# Shaping a minibinder to a bacterial DUF86 protein

The binder covers a mostly helical surface of a bacterial DUF86 domain-containing protein, where nonpolar and aromatic side chains lie beside arginines and lysine. The design is a 64-residue minibinder.

Target sequence: MSNEELESFEALTGRFARLSDIIIQKVLRYFDVLDLEDTGTVRDRINRAEKKGVIETAEDFIQIRLLRNEIAHEYKSDTIYAIFESVLELTPILLKSIEKIISYSTRYTDPI

Starting binder: DEEEEEEEEELFERLMKTDPDDPEFDRLYRELEKRADPSTPKGREYYYKVLQYFMDKVLKKALQ

This is the structural model for those sequences.
């Protein structure tokens, strides 16, 4: 793999990890907080998001979270290609949920 | 208490001027969360506005 290709893959994985983190750790949590349901684990948060219709399949988002954590813990050379493959596989699922997340967010109004 | 509400307002204003990709954003975000009580109207307002910020600055841009 060329240095340019490696830099491109690292940029892709970095953007995937940041987006996943914002969605799972902040946006979905904020939905739960605003719905007065913010309890339990991250798995509970993901399961609630599935029930809300914000994500289609909780298991896919559990895999997204696991991949985000794997990206954060540094690659070994023999796992870097598997990580890139997983990012490419899961990105469409992540992006599909964004449309649902944005739609769901319109139910909240500025309290003013 | 008014002093706590002023601190929350200052943190919120700084947060909204900080790029979501800047490490300072996460620091300000956590400080605001420690203080903002979502069971109160003012705390709920901060949660709502930060949520809309993520929609506008992060999620909608990811679709583009």
């Amino acid at each position: 793999m060329s240095n340019e290709e490696l830099e491109s893959f690292e940029a892709l994985t970095g953007r995937f990890a940041r987006l996943s983190d914002i969605i799972i750790q902040k946006v979905l949590r904020y939905f739960d907080v605003l719905d007065l349901e913010d309890t339990g684990t991250v798995r509970d948060r993901i399961n609630r998001a599935e029930k809300k219709g914000v994500i289609e399949t909780a298991e896919d988002f559990i895999q997204i979270r696991l991949l985000r954590n794997e990206i954060a813990h540094e690659y070994k050379s023999d796992t870097i290609y598997a990580i890139f493959e997983s990012v490419l596989e899961l990105t469409p699922i992540l992006l599909k949920s964004i449309e649902k997340i944005i739609s769901y967010s319109t139910r909240y109004t500025d309290p003013i | 208490d008014e002093e706590e509400e002023e601190e929350e307002e200052e943190l919120f204003e700084r947060l909204m001027k900080t790029d979501p990709d800047d490490p300072e954003f996460d620091r300000l975000y956590r400080e605001l969360e420690k203080r903002a009580d979502p069971s109160t109207p003012k705390g709920r307002e901060y949660y709502y506005k930060v949520l809309q910020y993520f929609m506008d600055k992060v999620l909608k841009k990811a679709l583009q």

All structures and binding effects here are evaluated by computer modelling, and none is measured. Each mutant carries swaps in the binder and is compared with the template, the best design up to that point.

## 1. What happens with Asp21 to Trp and Arg44 to Ile?

The pair brings a large predicted loss, and the binder cannot be placed reliably. In the template, Asp21 forms a salt bridge with target Arg18, and Arg44 hydrogen-bonds to the backbone of target Leu34. Neither new side chain can make the same bond, so either swap could be responsible.

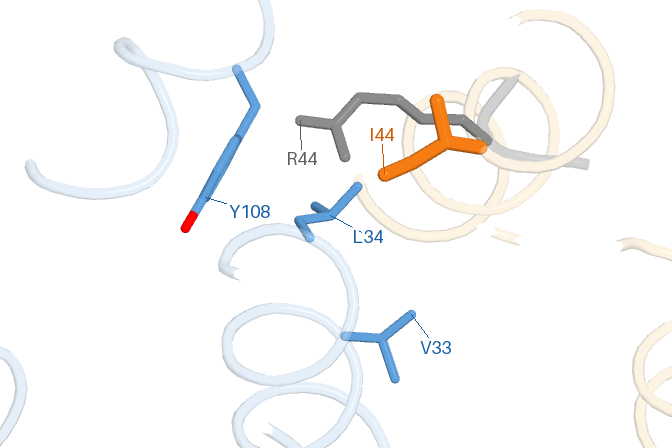
Arg44 to Ile near target Val33, Leu34 and Tyr108, with the old side chain gray, the new one orange and target residues blue. These views use one predicted model apiece and draw its polar contacts as dashes; some don't hold up in repeat predictions, and the text doesn't count them.

## 2. How does Phe54 to Tyr fare?

It is predicted to be neutral. Phe54, in the binder's third helix, rests against target Ile22, Lys26 and Val27. Tyrosine loses Val27 but keeps the others, probably because the ring is preserved.

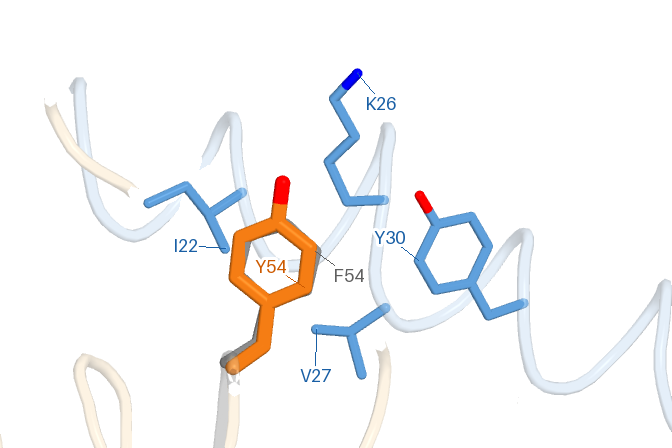
Phe54 to Tyr with target Ile22, Lys26, Val27 and Tyr30.

## 3. What does Glu33 to Lys do?

Predicted binding hardly changes. Glu33, in the second helix, pairs with target Arg29 and touches Tyr30. With the charge reversed, the binder docks differently and Lys33 only grazes target Leu88 and Glu89, so this is no evidence that lysine suits the original site.

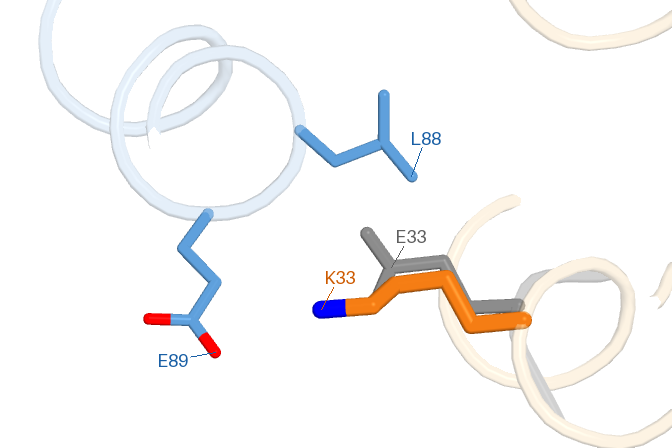
Glu33 to Lys near target Leu88 and Glu89, with the old binder laid onto the new pose.

## 4. How does the binder respond to Phe54 to Lys?

It is predicted to bind far worse, with no trustworthy placement. The swap removes a ring from target Ile22, Lys26 and Val27, and a positive charge beside that lysine plausibly adds repulsion.

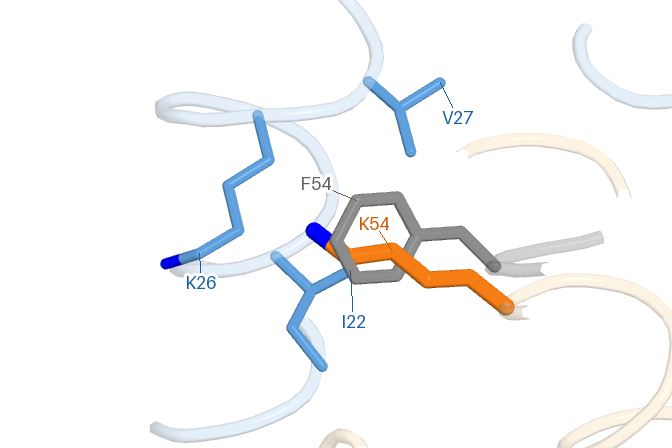
Phe54 to Lys near target Ile22, Lys26 and Val27, with the mutant laid onto the template's pose.

## 5. What follows from Leu59 to Asn?

The predicted effect is negligible. Leu59, in the third helix, nestles among target Ile23, Ile98, Ile101 and Ile102, whereas polar Asn59 finds no lasting partner. The binder also docks differently, so the result says little about asparagine in that nonpolar patch.

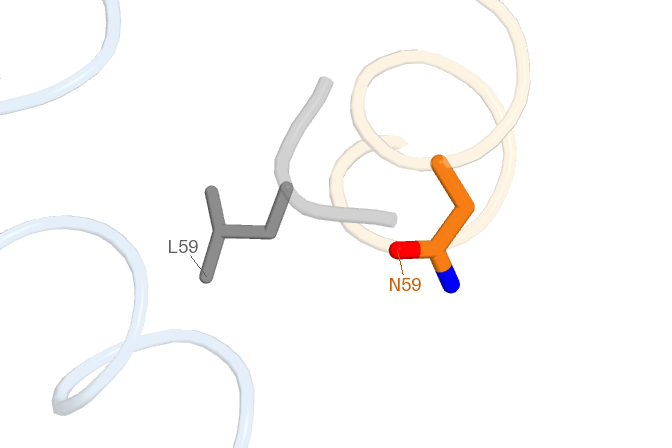
Leu59 to Asn, with the old binder laid onto the new pose and no target residue close enough to draw.

## 6. What is the effect of Leu51 to Ile?

This mutant is a poorer predicted binder. Leu51, in the third helix, reaches target Val27, Tyr30, Phe31 and Tyr108. Isoleucine trades Val27 and Tyr108 for Leu34, and binder Pro20 loses its backbone hydrogen bond to target Arg18. Branching closer to the backbone may fit this site less well.

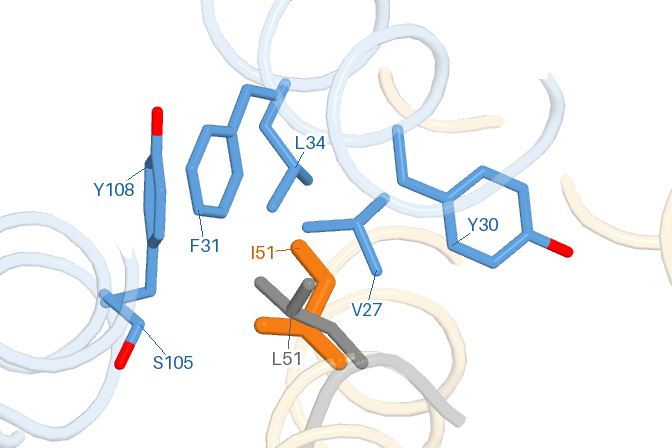
Leu51 to Ile among target Val27, Tyr30, Phe31, Leu34 and Tyr108.

## 7. What comes of Tyr48 to Val with Lys61 to Ile?

Together these third-helix swaps give a predicted gain, and the mutant becomes the template. Tyr48 lies against target Tyr108, Thr109 and Asp110, while the smaller valine meets Leu34. Lys61 has no consistent partner, but isoleucine reaches target Leu19.

The binder shifts, bringing its Pro38 and Ser39 against target Leu36 and breaking the salt bridge from its Asp21 to target Arg18. New nonpolar contact may explain the gain, though neither swap can be credited alone.

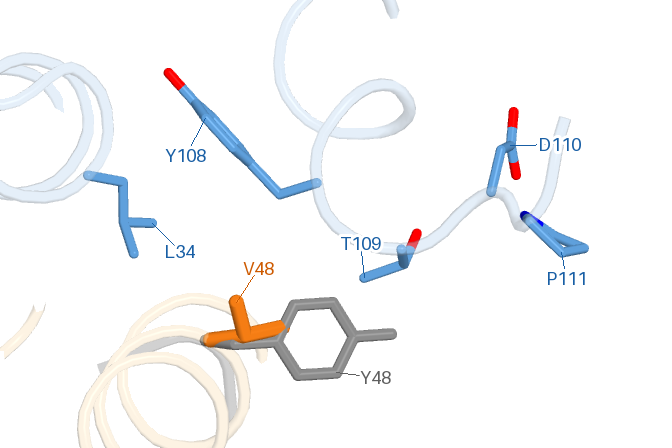
Tyr48 to Val near target Leu34, Tyr108, Thr109 and Asp110.

## 8. How do Glu33 to Leu and Leu51 to Ala fare?

They are predicted to be strongly deleterious, leaving the binder's position uncertain. Leucine cannot reproduce Glu33's salt bridge to target Arg29 or its hydrogen bond to Tyr30. Alanine is probably too small to fill Leu51's place among the target's aromatic rings. Either change could account for the result.

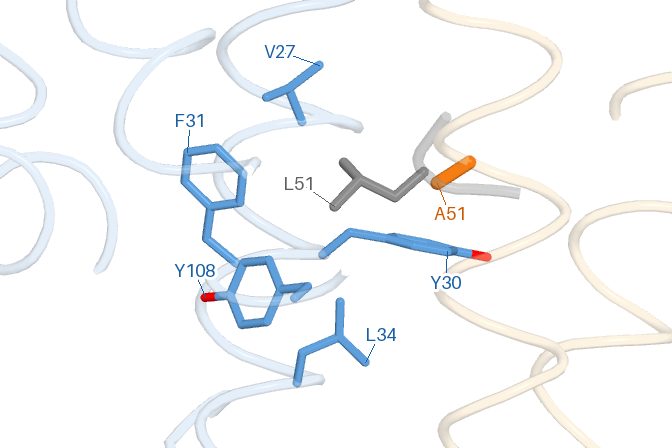
Leu51 to Ala near target Val27, Tyr30, Phe31 and Tyr108, with the mutant laid onto the template's pose.

## 9. What about Glu33 to Asp with Pro38 to Leu?

The predicted effect is strongly negative. The shorter Asp33 still pairs with target Arg29 but loses Tyr30. In the binder's loop, Leu38 keeps proline's contact with target Val33 but loses Leu36. Reduced reach and a looser loop are both possible causes.

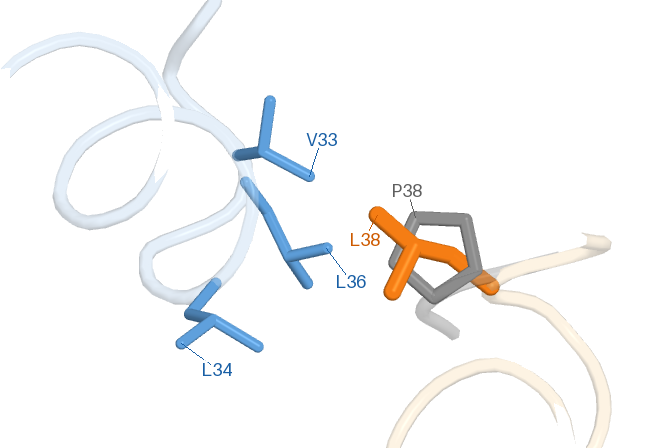
Pro38 to Leu beside target Val33, Leu34 and Leu36.

## 10. What do Phe54 to Asp and Leu59 to Tyr do?

A large predicted loss follows. The binder shifts: position 54 leaves target Lys26 and Tyr30 to pair with Arg15, and position 59 leaves Ile102 for Leu12, Thr91 and Pro92. Binder Asp26 and Glu33 lose their salt bridges to target Lys26 and Arg29, and the new contacts apparently cannot compensate.

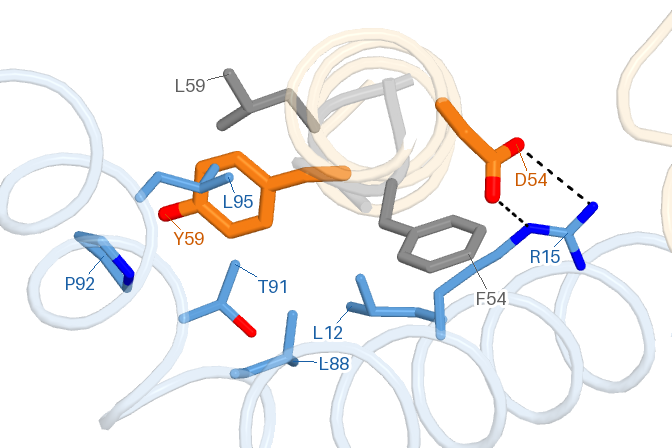
Phe54 to Asp and Leu59 to Tyr near target Leu12, Arg15, Thr91 and Pro92, with the old binder laid onto the new pose.

## 11. What happens with Leu51 to Glu and Lys57 to Arg?

The mutant is a much poorer predicted binder, with no dependable docking arrangement. Arginine preserves the charge of Lys57, which lies against target Ile22. Glutamate brings a charge to Leu51's nonpolar site and seems the likelier cause, although the swaps are not separated.

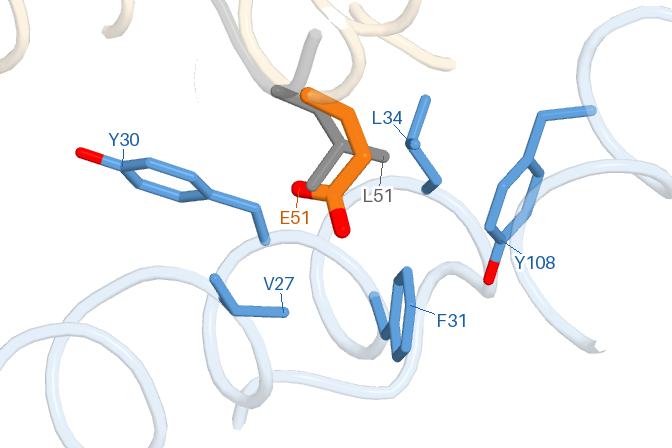
Leu51 to Glu among target Val27, Tyr30, Phe31 and Tyr108.

## 12. How does Gln64 to Glu turn out?

It is predicted to bind worse. The binder's terminal glutamine touches target Arg15, while glutamate makes a backbone hydrogen bond with Arg15 and a salt bridge with Arg18. However, binder Asp26 loses its pairing with target Lys26, and binder Arg30 approaches that like charge, which may outweigh the new bonds.

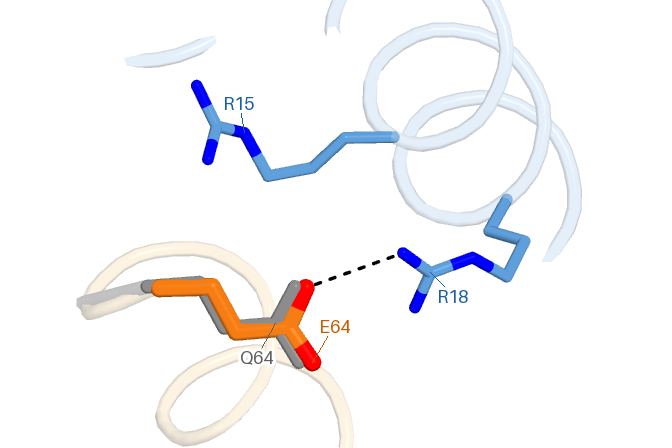
Gln64 to Glu with target Arg15 and Arg18.

## 13. What does Phe54 to Tyr do in the current template?

This time it is predicted to be deleterious. Phe54 now rests on target Lys26 and Tyr30, and tyrosine exchanges Tyr30 for Ile22. Binder Glu33 also loses its close fit against target Tyr30. The same swap is neutral in mutant 2, suggesting that tolerance of the hydroxyl depends on how the binder sits.

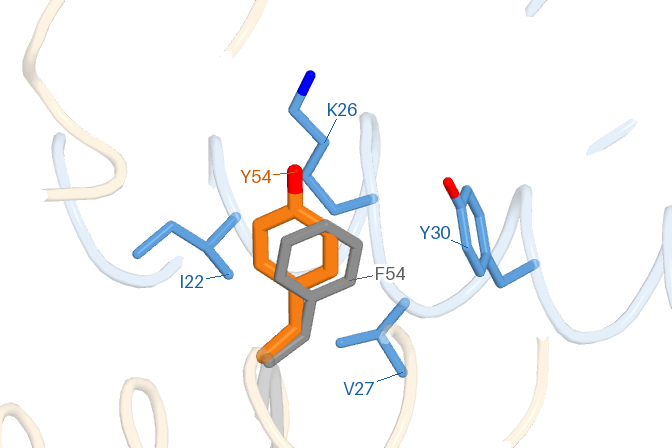
Phe54 to Tyr beside target Ile22, Lys26, Val27 and Tyr30.

## 14. What results from Glu33 to Val?

The swap causes a large predicted loss. Short, nonpolar valine keeps neither the salt bridge to target Arg29 nor the hydrogen bond to Tyr30. Binder Arg44 also loses its bond to the backbone of target Leu34. Glu33 appears to anchor this particular pose, since lysine is tolerated in mutant 3 with a different one.

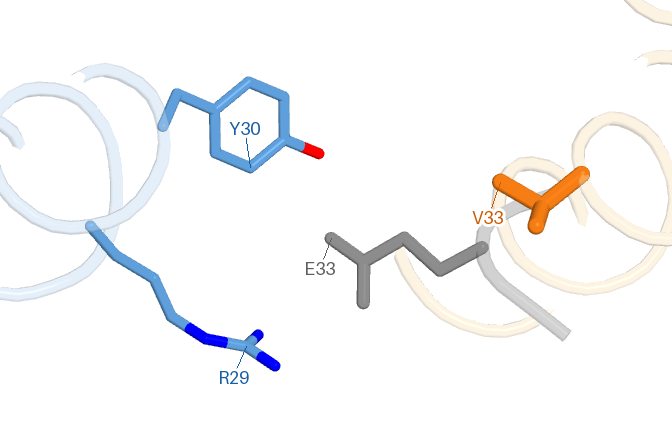
Glu33 to Val near target Arg29 and Tyr30.

## 15. How does Lys57 to Ile compare?

The prediction is essentially unchanged. Both side chains touch target Ile22, so the charge seems dispensable. Binder Asp21 regains its salt bridge with target Arg18, while binder Pro38 and Ser39 let go of target Leu36.

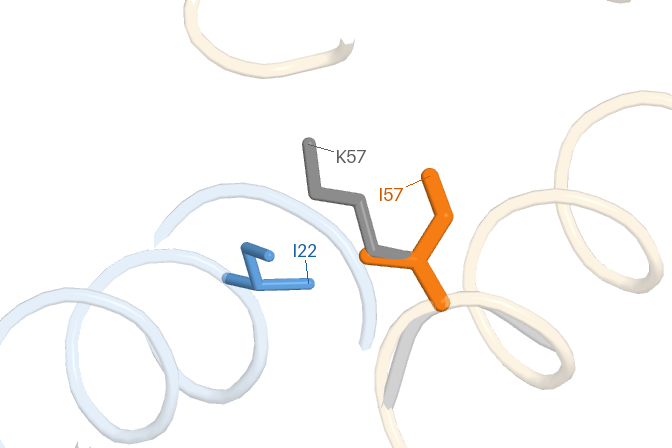
Lys57 to Ile beside target Ile22.

## 16. What does Val48 to Ile do?

It is predicted to be neutral. The larger side chain keeps target Leu34 and also reaches Tyr108. Binder Asp26 loses its salt bridge to target Lys26, perhaps cancelling any benefit.

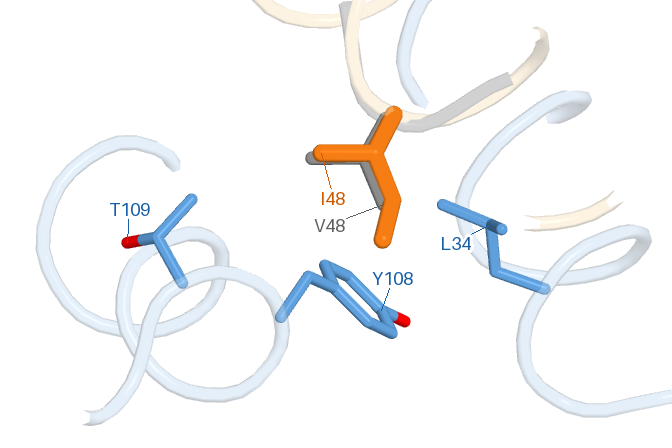
Val48 to Ile with target Leu34, Tyr108 and Thr109.

## 17. What follows from Tyr47 to Ala with Lys57 to His?

Predicted binding stays about level. Alanine, in the third helix, retains tyrosine's contacts with target Tyr30 and Leu34 but loses Val33. Histidine only brushes target Ile22. Neither original side chain appears essential.

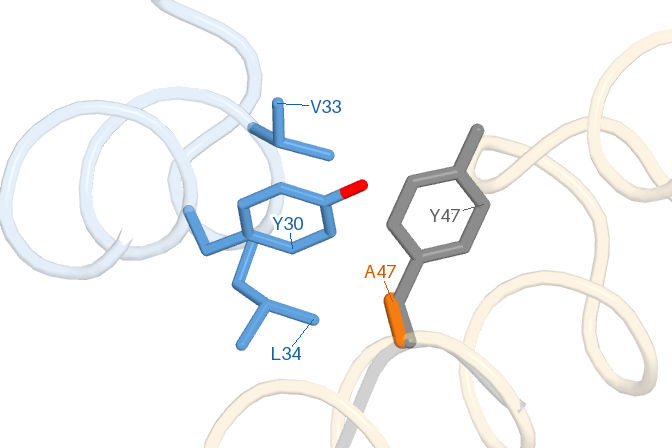
Tyr47 to Ala near target Tyr30, Val33 and Leu34.

## 18. What is the effect of Asp21 to Glu?

The swap is predicted to be beneficial and joins the template. Asp21, in a binder loop, has no stable partner in the current pose. Glutamate forms a salt bridge with target Arg18 and lies against Ile22. Its extra methylene probably supplies the reach while keeping the complementary charge.

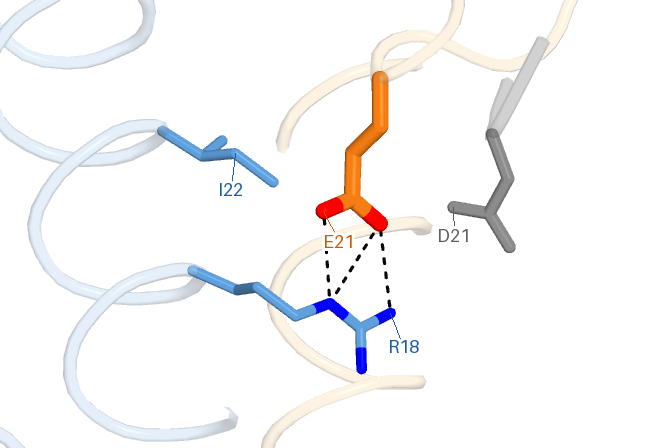
Asp21 to Glu with target Arg18 and Ile22.

## 19. How does Tyr29 to Leu fare?

This mutant is a better predicted binder and is carried forward. Tyr29, in the second helix, hydrogen-bonds to target Arg29 and touches Tyr30. Leucine keeps only the Tyr30 contact, so the contacts alone do not explain the gain.

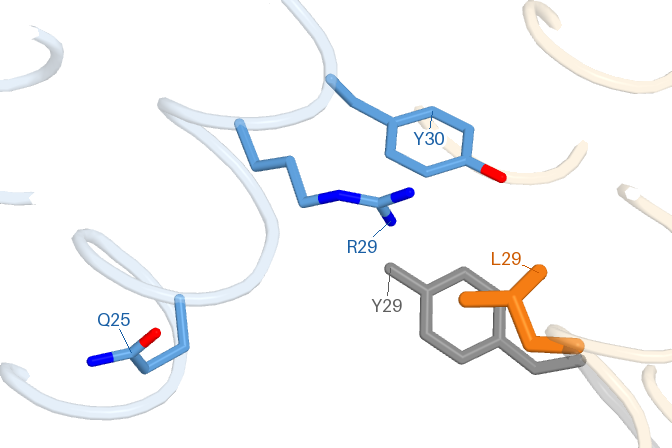
Tyr29 to Leu near target Gln25, Arg29 and Tyr30.

## The resulting design and what the target wants

Mutant 19 is the best design, carrying Asp21 to Glu, Tyr29 to Leu, Tyr48 to Val and Lys61 to Ile. It is predicted to bind far better than the starting binder, and its interface is modelled with confidence.

Final binder: DEEEEEEEEELFERLMKTDPEDPEFDRLLRELEKRADPSTPKGREYYVKVLQYFMDKVLKIALQ

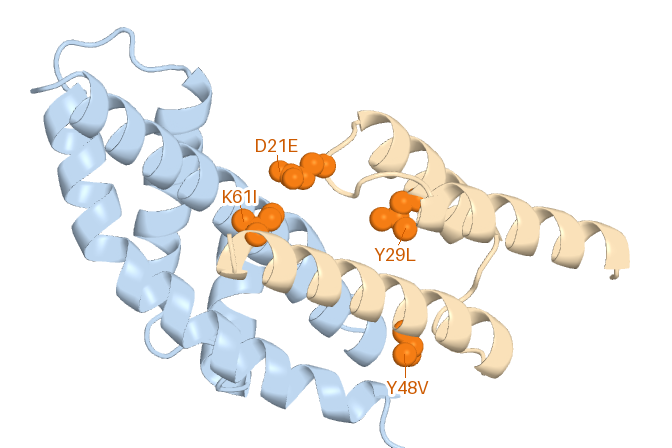
The whole final complex, with the target pale blue, the binder pale orange and side chains that differ from the start as orange spheres.

The predictions favor a nonpolar face on the binder's third helix. Leu51 fits against target Tyr30, Phe31, Leu34 and Tyr108, and Phe54 against Lys26 and Tyr30. Binder Met55, Val58 and Leu59 extend this face, though only position 59 is varied here. Val48 and Ile61 are favored as a pair, and isoleucine serves equally at 48. Positions 47 and 57 look more permissive.

Around that face, the predictions favor acids long enough to reach the target's basic residues: Glu21 for Arg18, and Glu33 for Arg29 and the neighboring Tyr30. Binder Asp26 pairs with target Lys26, and Arg44 bonds to the backbone of target Leu34. Leucine is preferred to tyrosine at binder position 29.

The predictions argue against isoleucine at 51, lysine or tyrosine at 54, valine at 33 and glutamate at 64. Paired swaps also cast suspicion on a small or charged residue at 51. A new salt bridge does not guarantee a predicted gain, so judge each swap by what happens across the whole interface.